Side-chain swaps in a nanobody against a Bacillales ferredoxin domain

A methionine, set in a helical stretch rich in lysines, is the landmark of this site on a 2Fe-2S ferredoxin-type domain-containing protein from Bacillales. Nearby lie a strand bearing a tyrosine and a loop containing cysteine and glycine. All structures and outcomes here are computed, and no affinity has been measured.

Target sequence: MGLVQNQNKLEIQPIKGKLLLDAALQQGQDLKFKCRKGTCGVCTVKIEEGASHLHPPNDKEKKKLKMALNQGYRLACQSMIQ

Starting nanobody, numbered sequentially rather than by an antibody scheme: QVQLQESGGGLVQAGDSLRLSCAASGRTSSIGGMGWFRQAPGKEREFVAASRYFPLSADSVKGRFTISRNNAKNTVYLQMNSLKPEDTAVYYCVAEYRDSEYFIWQKDDVDYWGQGTQVTVSS

Predicted structure:
Amino acid sequence: MGLVQNQNKLEIQPIKGKLLLDAALQQGQDLKFKCRKGTCGVCTVKIEEGASHLHPPNDKEKKKLKMALNQGYRLACQSMIQ
Amino acid sequence: QVQLQESGGGLVQAGDSLRLSCAASGRTSSIGGMGWFRQAPGKEREFVAASRYFPLSADSVKGRFTISRNNAKNTVYLQMNSLKPEDTAVYYCVAEYRDSEYFIWQKDDVDYWGQGTQVTVSS
């Protein structure tokens, strides 16, 4: 999966059943985060490749990101890999 | 207790570029996101671009307008390329509190408004 955060490109192998944030950290990627609760927005990433590996946005992502979801943004702390 | 001062508006021709600037003053440590809204004659204020942890632009200006920010100067910029007559509007600098639960994608989530700067694009 290809992600971008703050112009930094991140490459992540999808791990079924893991949150996107947890998979990224396990694979040594420098993904910035803070609250892990879907409220602060620091963990926002743009999905450039492999969005089909993620479950649809949850309610916290919908509330926080709103129109940004339509431009491929997700909360890494809330996005589950399927 | 935050003041936003826009600059860089003016009259340009279609296809031209223009760069807007907005400097924040006062209690700038309380500022989270910053961005831009615009209001065309007879229309409601609409979101243009904002930056907090990532930049976001409205679909109508994506690829033509770029938001950037200098946090050390508490300044946000809007680079407007390939301007069209449809971009004619008053452009407002906007900001939100650092602890706001919302991003400023909607006018009701804005905590501070500038006075606006006119951009007029002639054909």
């Amino acid at each position: 999966m290809g992600l971008v955060q703050n112009q930094n490109k991140l490459e992540i192998q999808p791990i079924k059943g893991k949150l996107l944030l947890d998979a990224a950290l396990q694979q040594g990627q420098d993904l910035k985060f803070k609250c892990r609760k879907g409220t602060c927005g620091v963990c926002t990433v743009k999905i450039e490749e492999g969005a089909s590996h993620l479950h649809p946005p949850n309610d916290k992502e919908k509330k926080k990101l709103k129109m940004a979801l339509n431009q491929g943004y997700r909360l890494a702390c809330q996005s589950m890999i399927q | 207790q935050v003041q936003l001062q826009e600059s860089g508006g003016g009259l340009v021709q279609a296809g031209d570029s223009l760069r807007l600037s907005c400097a924040a003053s006062g209690r700038t440590s309380s500022i989270g996101g910053m961005g831009w809204f615009r209001q065309a004659p007879g229309k409601e204020r609409e979101f243009v671009a904002a930056s907090r942890y990532f930049p976001l632009s409205a679909d109508s200006v994506k690829g033509r307008f770029t938001i950037s920010r200098n946090n050390a100067k508490n300044t946000v910029y809007l680079q407007m390329n390939s301007l069209k007559p449809e971009d004619t509007a008053v452009y407002y600098c906007v900001a939100e509190y650092r602890d706001s639960e919302y991003f400023i994608w909607q006018k009701d989530d804005v905590d501070y408004w500038g006075q606006g700067t006119q951009v007029t694009v002639s054909s």

That methionine, the target's Met67, meets the binder's framework Phe47, CDR2 Leu56 and CDR3 Trp105. The rest of CDR2 reaches from the target's Gly41 loop to its Gln71 and Tyr73, while CDR3 follows its Lys63 to Met67. Every swap is made in the binder and judged against the best design so far, initially this one.

Round 1. Phe54 to Trp, Pro55 to Ile and Tyr102 to Arg together sharply weaken the predicted hold on the target. No reliable pose emerges. In CDR2, Phe54 lies among the target's Thr44, Leu65, Ala68 and Tyr73, and the backbone of Pro55 hydrogen-bonds to that tyrosine. CDR3 Tyr102 touches target Lys63. Crowding, a looser loop or charge repulsion could each be responsible.

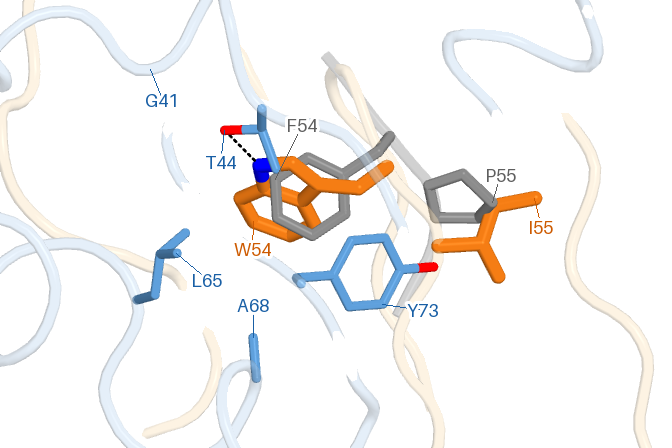
Phe54 to Trp and Pro55 to Ile near target Thr44, Leu65 and Tyr73, with old side chains gray, new ones orange and target residues blue. Here and below, any dashes link polar atoms that lie close in one sampled model; only those that persist from model to model count as bonds in the text.

Round 2. Predicted affinity after Glu101 to Gln and Phe103 to Tyr is greatly reduced. Both original CDR3 residues meet target Lys64, through a backbone hydrogen bond and ring contact respectively. The swaps remove a negative charge and add a hydroxyl, but the placement is too uncertain to say which matters.

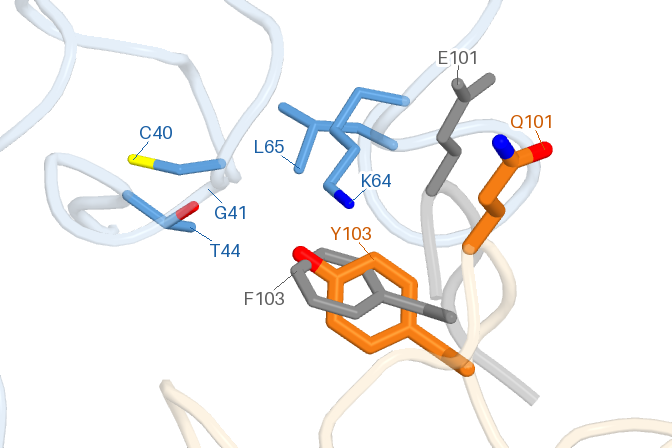
Phe103 to Tyr and Glu101 to Gln beside target Cys40, Gly41 and Lys64.

Round 3. Phe54 to Thr yields a far looser binder in the prediction, with no dependable pose. Threonine is probably too small and polar to cover the largely nonpolar patch around target Leu65, Ala68 and Tyr73.

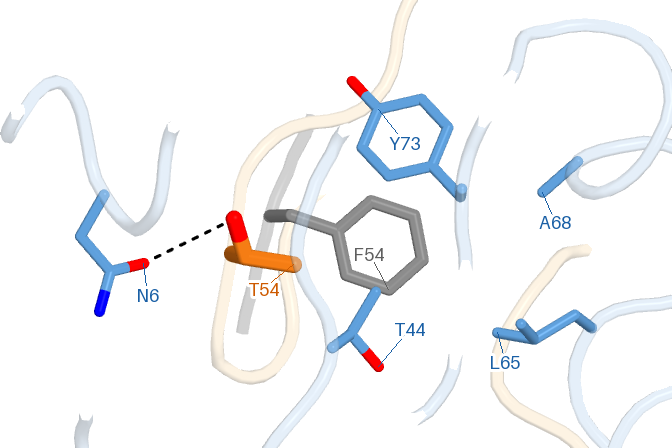
Phe54 to Thr among target Thr44, Leu65, Ala68 and Tyr73.

Round 4. Carrying Pro55 to Glu, Tyr102 to Gly and Phe103 to Pro, the modelled complex appears much less stable. Its geometry is unresolved. The rings that met target Lys63 and Lys64 are gone, and changing proline and glycine content may reshape both loops.

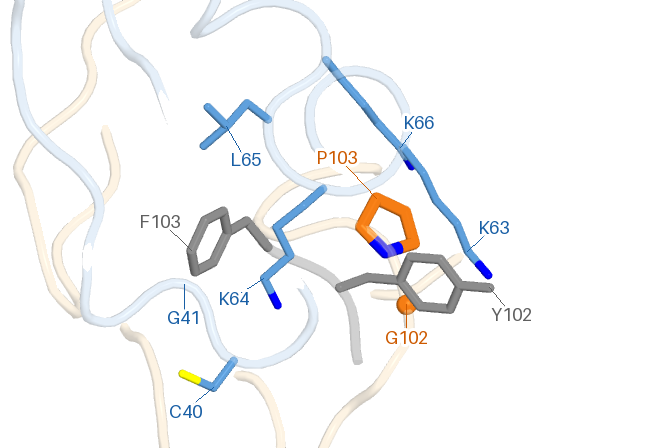
Phe103 to Pro and Tyr102 to Gly, overlaid on the earlier design's pose, near target Gly41, Lys63 and Lys64.

Round 5. In the Trp105 to Tyr variant, the predicted hold is stronger. Tyrosine keeps the CDR3 contact with target Lys66 and Met67, although tryptophan's hydrogen bond to the target's Leu65 backbone disappears, as does the salt bridge from binder Asp109 to Lys66. The smaller ring may fit more comfortably, but the contacts alone do not explain the gain. This becomes the best design so far.

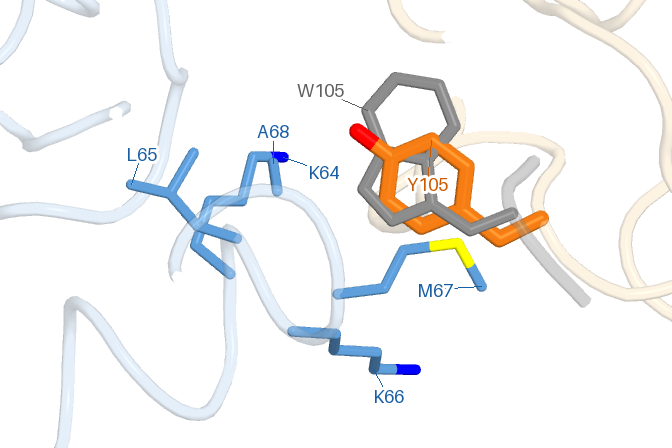
Trp105 to Tyr beside target Leu65, Lys66 and Met67.

Round 6. With Tyr53 to Thr and Glu101 to Ile, computed affinity drops steeply. No convincing pose is found. CDR2 Tyr53 covers target Gly41 and Val42, which a short threonine may not reach, and isoleucine removes the negative charge near target Lys64.

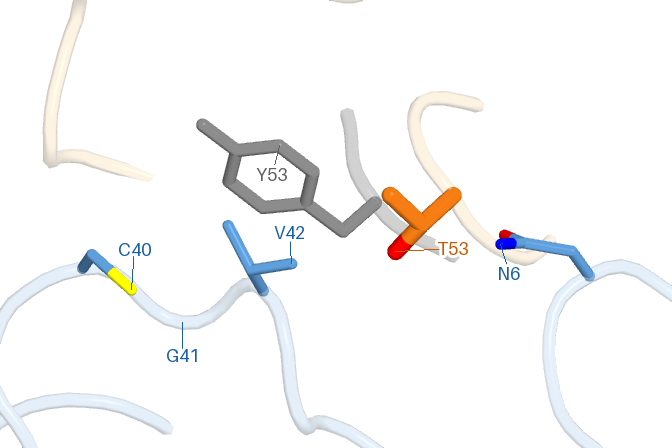
Tyr53 to Thr beside target Cys40, Gly41 and Val42.

Round 7. Glu101 to Asp, Tyr105 to Trp and Asp108 to Glu give a much looser predicted binder. Asp101 keeps the backbone bond to target Lys64, and CDR3 position 108 has no steady contact either way. Trp105 regains its bond to target Leu65 but leaves Met67. The Asp109 salt bridge returns and Phe103 reaches target Gly41, yet binder Arg52 approaches the like-charged Lys64, and framework Lys62 loses target Gln71. These costs may outweigh the recovered bonds.

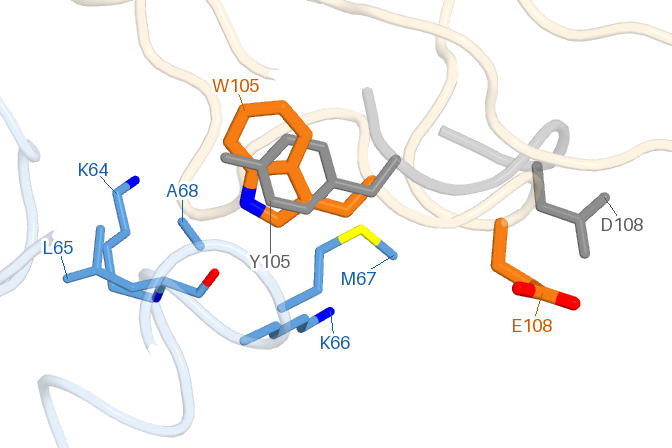
Tyr105 to Trp and Asp108 to Glu, with target Lys64, Leu65, Lys66 and Met67.

Round 8. With Tyr102 to Arg and Phe103 to Ser, the complex is predicted to be far less stable. Its pose is uncertain. Tyr102 now only grazes target Lys66, so losing the Phe103 ring against target Lys64 seems the likelier cause, though the swaps are not separated.

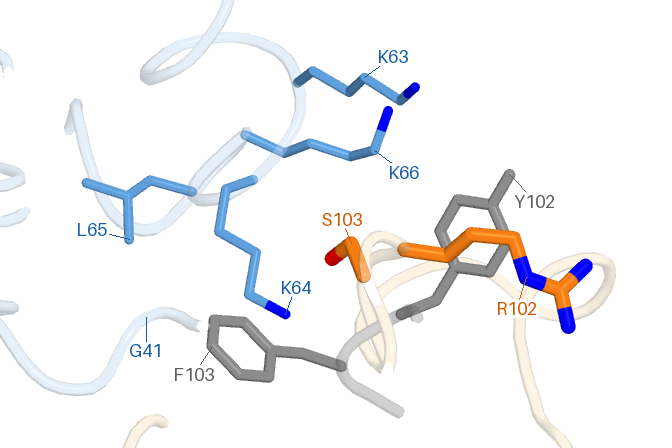
Phe103 to Ser and Tyr102 to Arg near target Gly41, Lys64 and Lys66.

Round 9. In the variant with Phe54 to Leu and Ala58 to Gln, the modelled hold is much weaker. No pose can be trusted. Leucine is hydrophobic but lacks the flat ring that meets target Leu65 and Tyr73. CDR2 Ala58 only brushes target Gln71, though a longer side chain there could also interfere.

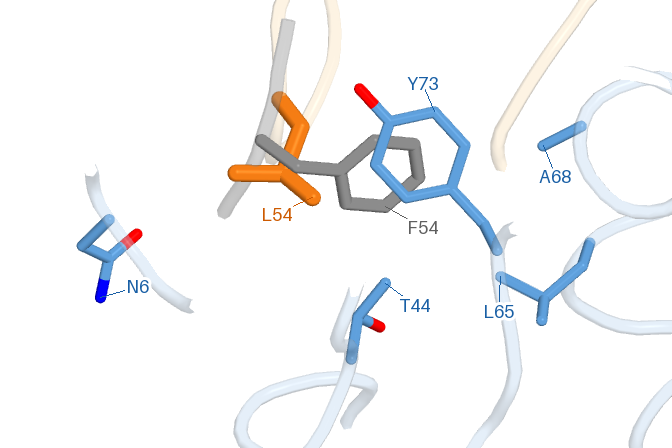
Phe54 to Leu among target Thr44, Leu65, Ala68 and Tyr73.

Round 10. Predicted affinity after Tyr102 to Lys and Asp108 to Glu is improved. Lys102 just skims target Lys64, and Glu108 makes no lasting contact. Elsewhere, Phe103 reaches target Gly41 and Tyr105 hydrogen-bonds to the backbone of target Lys64 and Leu65, while Leu56 loses target Tyr73. The benefit looks indirect, perhaps a reseating of CDR3. Both swaps are carried forward.

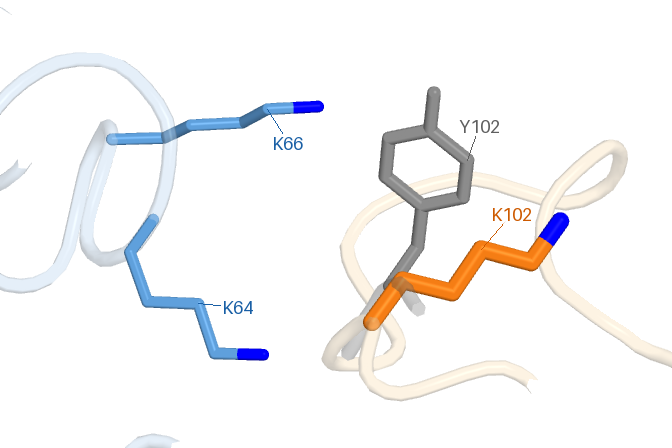
Tyr102 to Lys near target Lys64 and Lys66.

Round 11. Ser57 to Tyr yields a far looser binder in the model. This CDR2 position keeps its backbone bond to target Gln71, but binder Asp59 loses its own bond to that residue. Phe54 also leaves target Leu65, and Tyr105 loses its bond to target Lys64, suggesting that the added bulk shifts the wider interface.

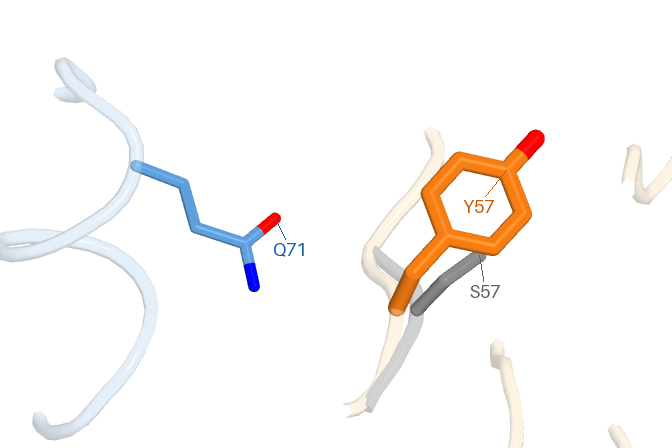
Ser57 to Tyr beside target Gln71.

Round 12. Carrying Gln106 to Asp, the computed complex appears much less stable. This CDR3 position, previously without steady contact, forms a salt bridge with target Lys66, while Phe103 lifts away from target Gly41 and Lys64. The new charge pair may pull the loop out of a more valuable arrangement.

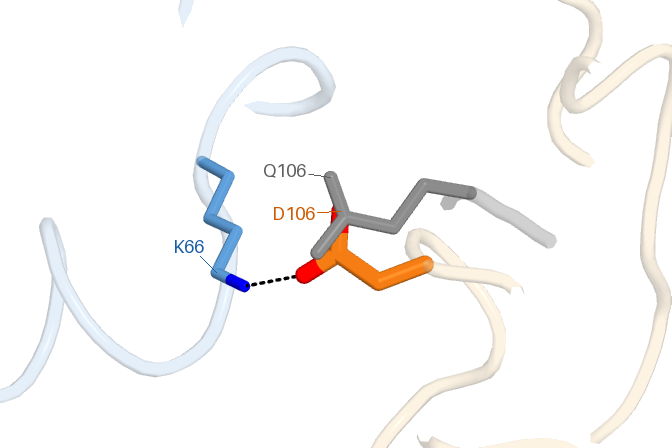
Gln106 to Asp beside target Lys66.

Round 13. Leu56 to Trp, Ser57 to Tyr and Glu96 to Gln together strengthen the predicted hold. Leu56 touched target Met67, Ala68 and Gln71, whereas Trp56 rests on Met67 alone, a flexible side chain well suited to an aromatic face. Tyr57 keeps the backbone bond to Gln71, and Asp59 again loses its bond. Position 96, at the base of CDR3, makes no steady contact. Since Tyr57 alone fared badly, one or both companion swaps apparently change its effect. All three enter the best design so far.

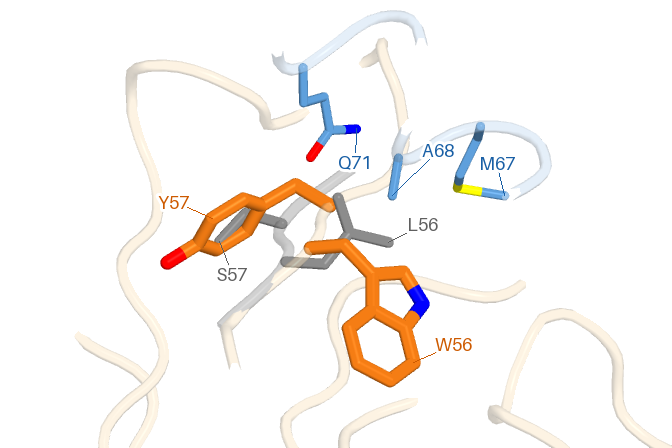
Leu56 to Trp and Ser57 to Tyr beside target Met67, Ala68 and Gln71.

Round 14. Expected affinity after Tyr57 to Val and Tyr105 to Trp is greatly reduced, with no settled pose. Tyr105 lies along target Lys64 to Met67 and bonds to the backbone there, a fit that tryptophan may not reproduce. Branched valine could also disturb the backbone bond to target Gln71.

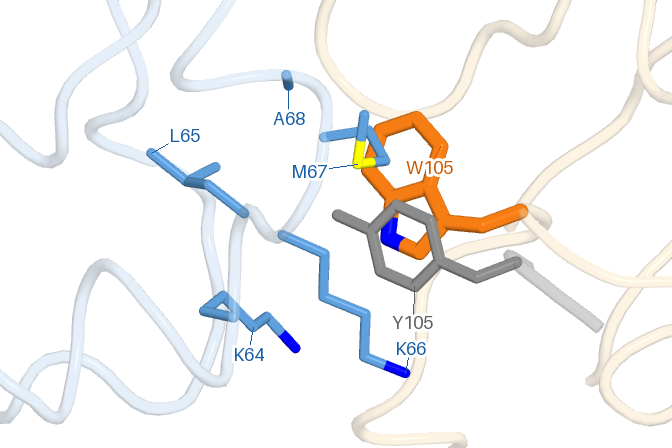
Tyr105 to Trp along target Lys64 to Ala68.

Round 15. Phe103 to Tyr makes a far looser predicted binder, and its placement is unreliable. Only a hydroxyl is added to the ring lying against target Gly41 and Lys64. There may be no room for it, or no partner to repay its loss of water.

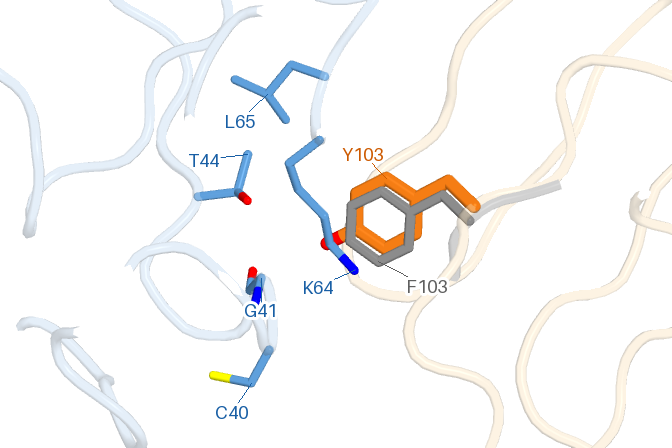
Phe103 to Tyr near target Cys40, Gly41 and Lys64.

Round 16. With Pro55 to Leu and Tyr105 to Trp, the modelled complex appears far less stable. No clear pose remains. Proline may hold CDR2 in shape for its backbone bond to target Tyr73, but Tyr105 and its bonds to target Lys64 and Leu65 are removed at the same time.

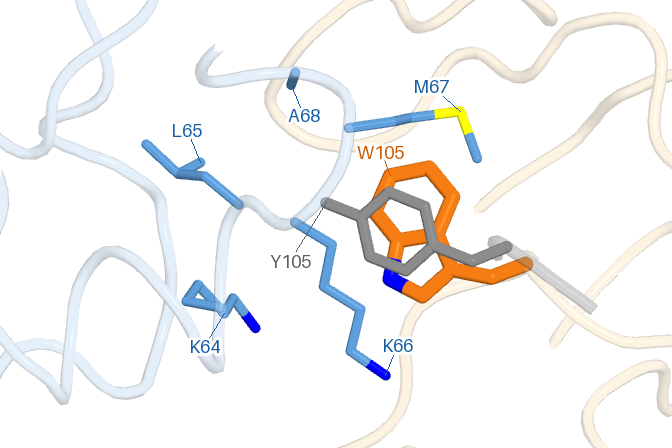
Tyr105 to Trp, overlaid on the earlier design's pose, along target Lys64 to Ala68.

Round 17. In the variant with Tyr53 to Arg, Trp56 to Leu and Tyr105 to Trp, the predicted hold is much weaker. The pose is doubtful. A charge replaces the ring over target Gly41 and Val42, and both CDR residues against target Met67 change, so the cause cannot be singled out.

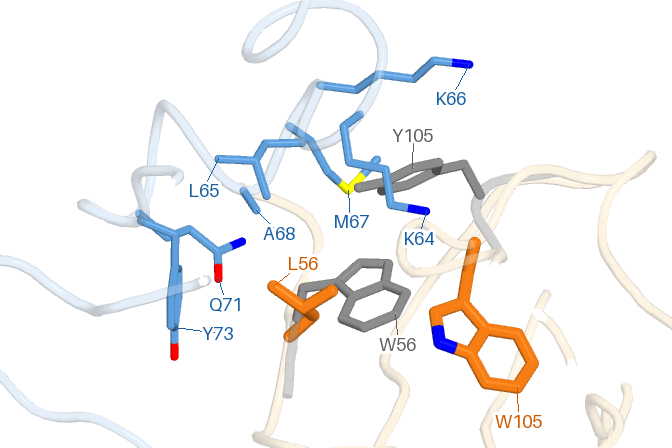
Tyr105 to Trp and Trp56 to Leu around target Lys66, Met67 and Gln71.

Round 18. Computed affinity after Tyr53 to Gly falls sharply, leaving no credible pose. Removing the side chain presumably uncovers target Gly41 and Val42, and may also make CDR2 more flexible.

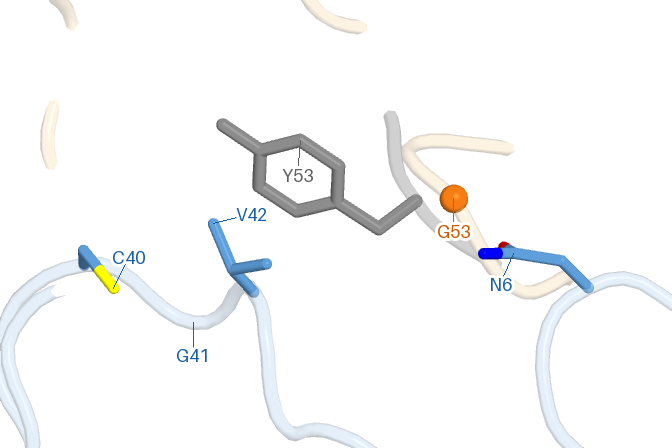
Tyr53 to Gly beside target Cys40, Gly41 and Val42.

Round 19. Trp56 to Leu, Lys102 to Tyr and Tyr105 to Trp yield a much looser predicted binder, without a firm pose. All restore starting residues, changing the contacts around target Lys64 and Met67. Tyr57 is again left beside Leu56, as in round 11, which may contribute.

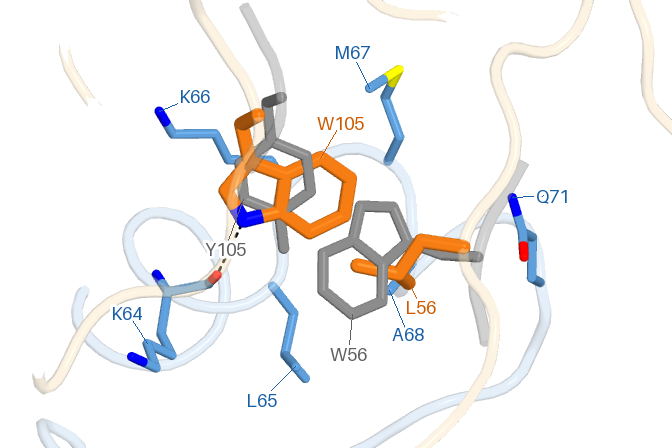
Tyr105 to Trp and Trp56 to Leu near target Lys64, Met67 and Gln71.

The best design overall comes from round 13 and carries Trp56, Tyr57, Gln96, Lys102, Tyr105 and Glu108. It is predicted to bind far better than the start, with a confidently modelled interface.

Final sequence: QVQLQESGGGLVQAGDSLRLSCAASGRTSSIGGMGWFRQAPGKEREFVAASRYFPWYADSVKGRFTISRNNAKNTVYLQMNSLKPEDTAVYYCVAQYRDSEKFIYQKEDVDYWGQGTQVTVSS

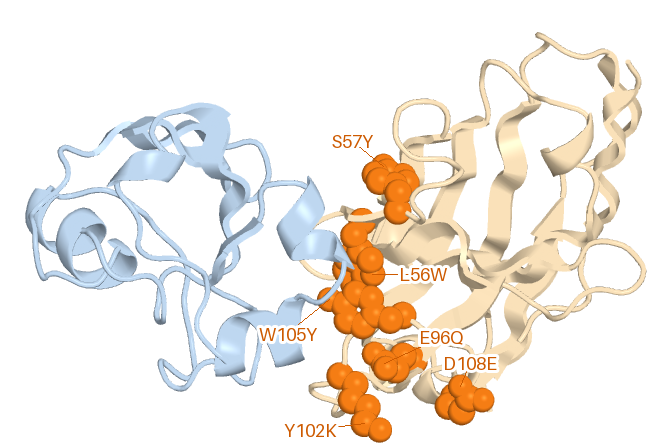
The final complex, with the target pale blue, the binder pale orange and side chains that differ from the start as orange spheres.

The predictions favor aromatic side chains across this site. In CDR2, that means Tyr53 over target Gly41 and Val42, and Phe54 among target Thr44, Leu65, Ala68 and Tyr73. In CDR3, it means Phe103 against target Gly41 and Lys64, and Tyr105 along the target's Lys64 to Met67. Binder Phe47 and Trp56 complete the cover of Met67.

Backbone hydrogen bonds accompany these rings, from binder Pro55, Tyr57 and Glu101 to target Tyr73, Gln71 and Lys64 respectively. Pro55 and Glu101 seem worth keeping, though neither is tested alone, and Tyr57 is favored only alongside Trp56 and Gln96.

The predictions argue against shrinking binder positions 53 or 54, adding a hydroxyl at 103, or returning to tryptophan at 105. They also discourage pursuing a salt bridge to target Lys66 at the expense of the aromatic contacts.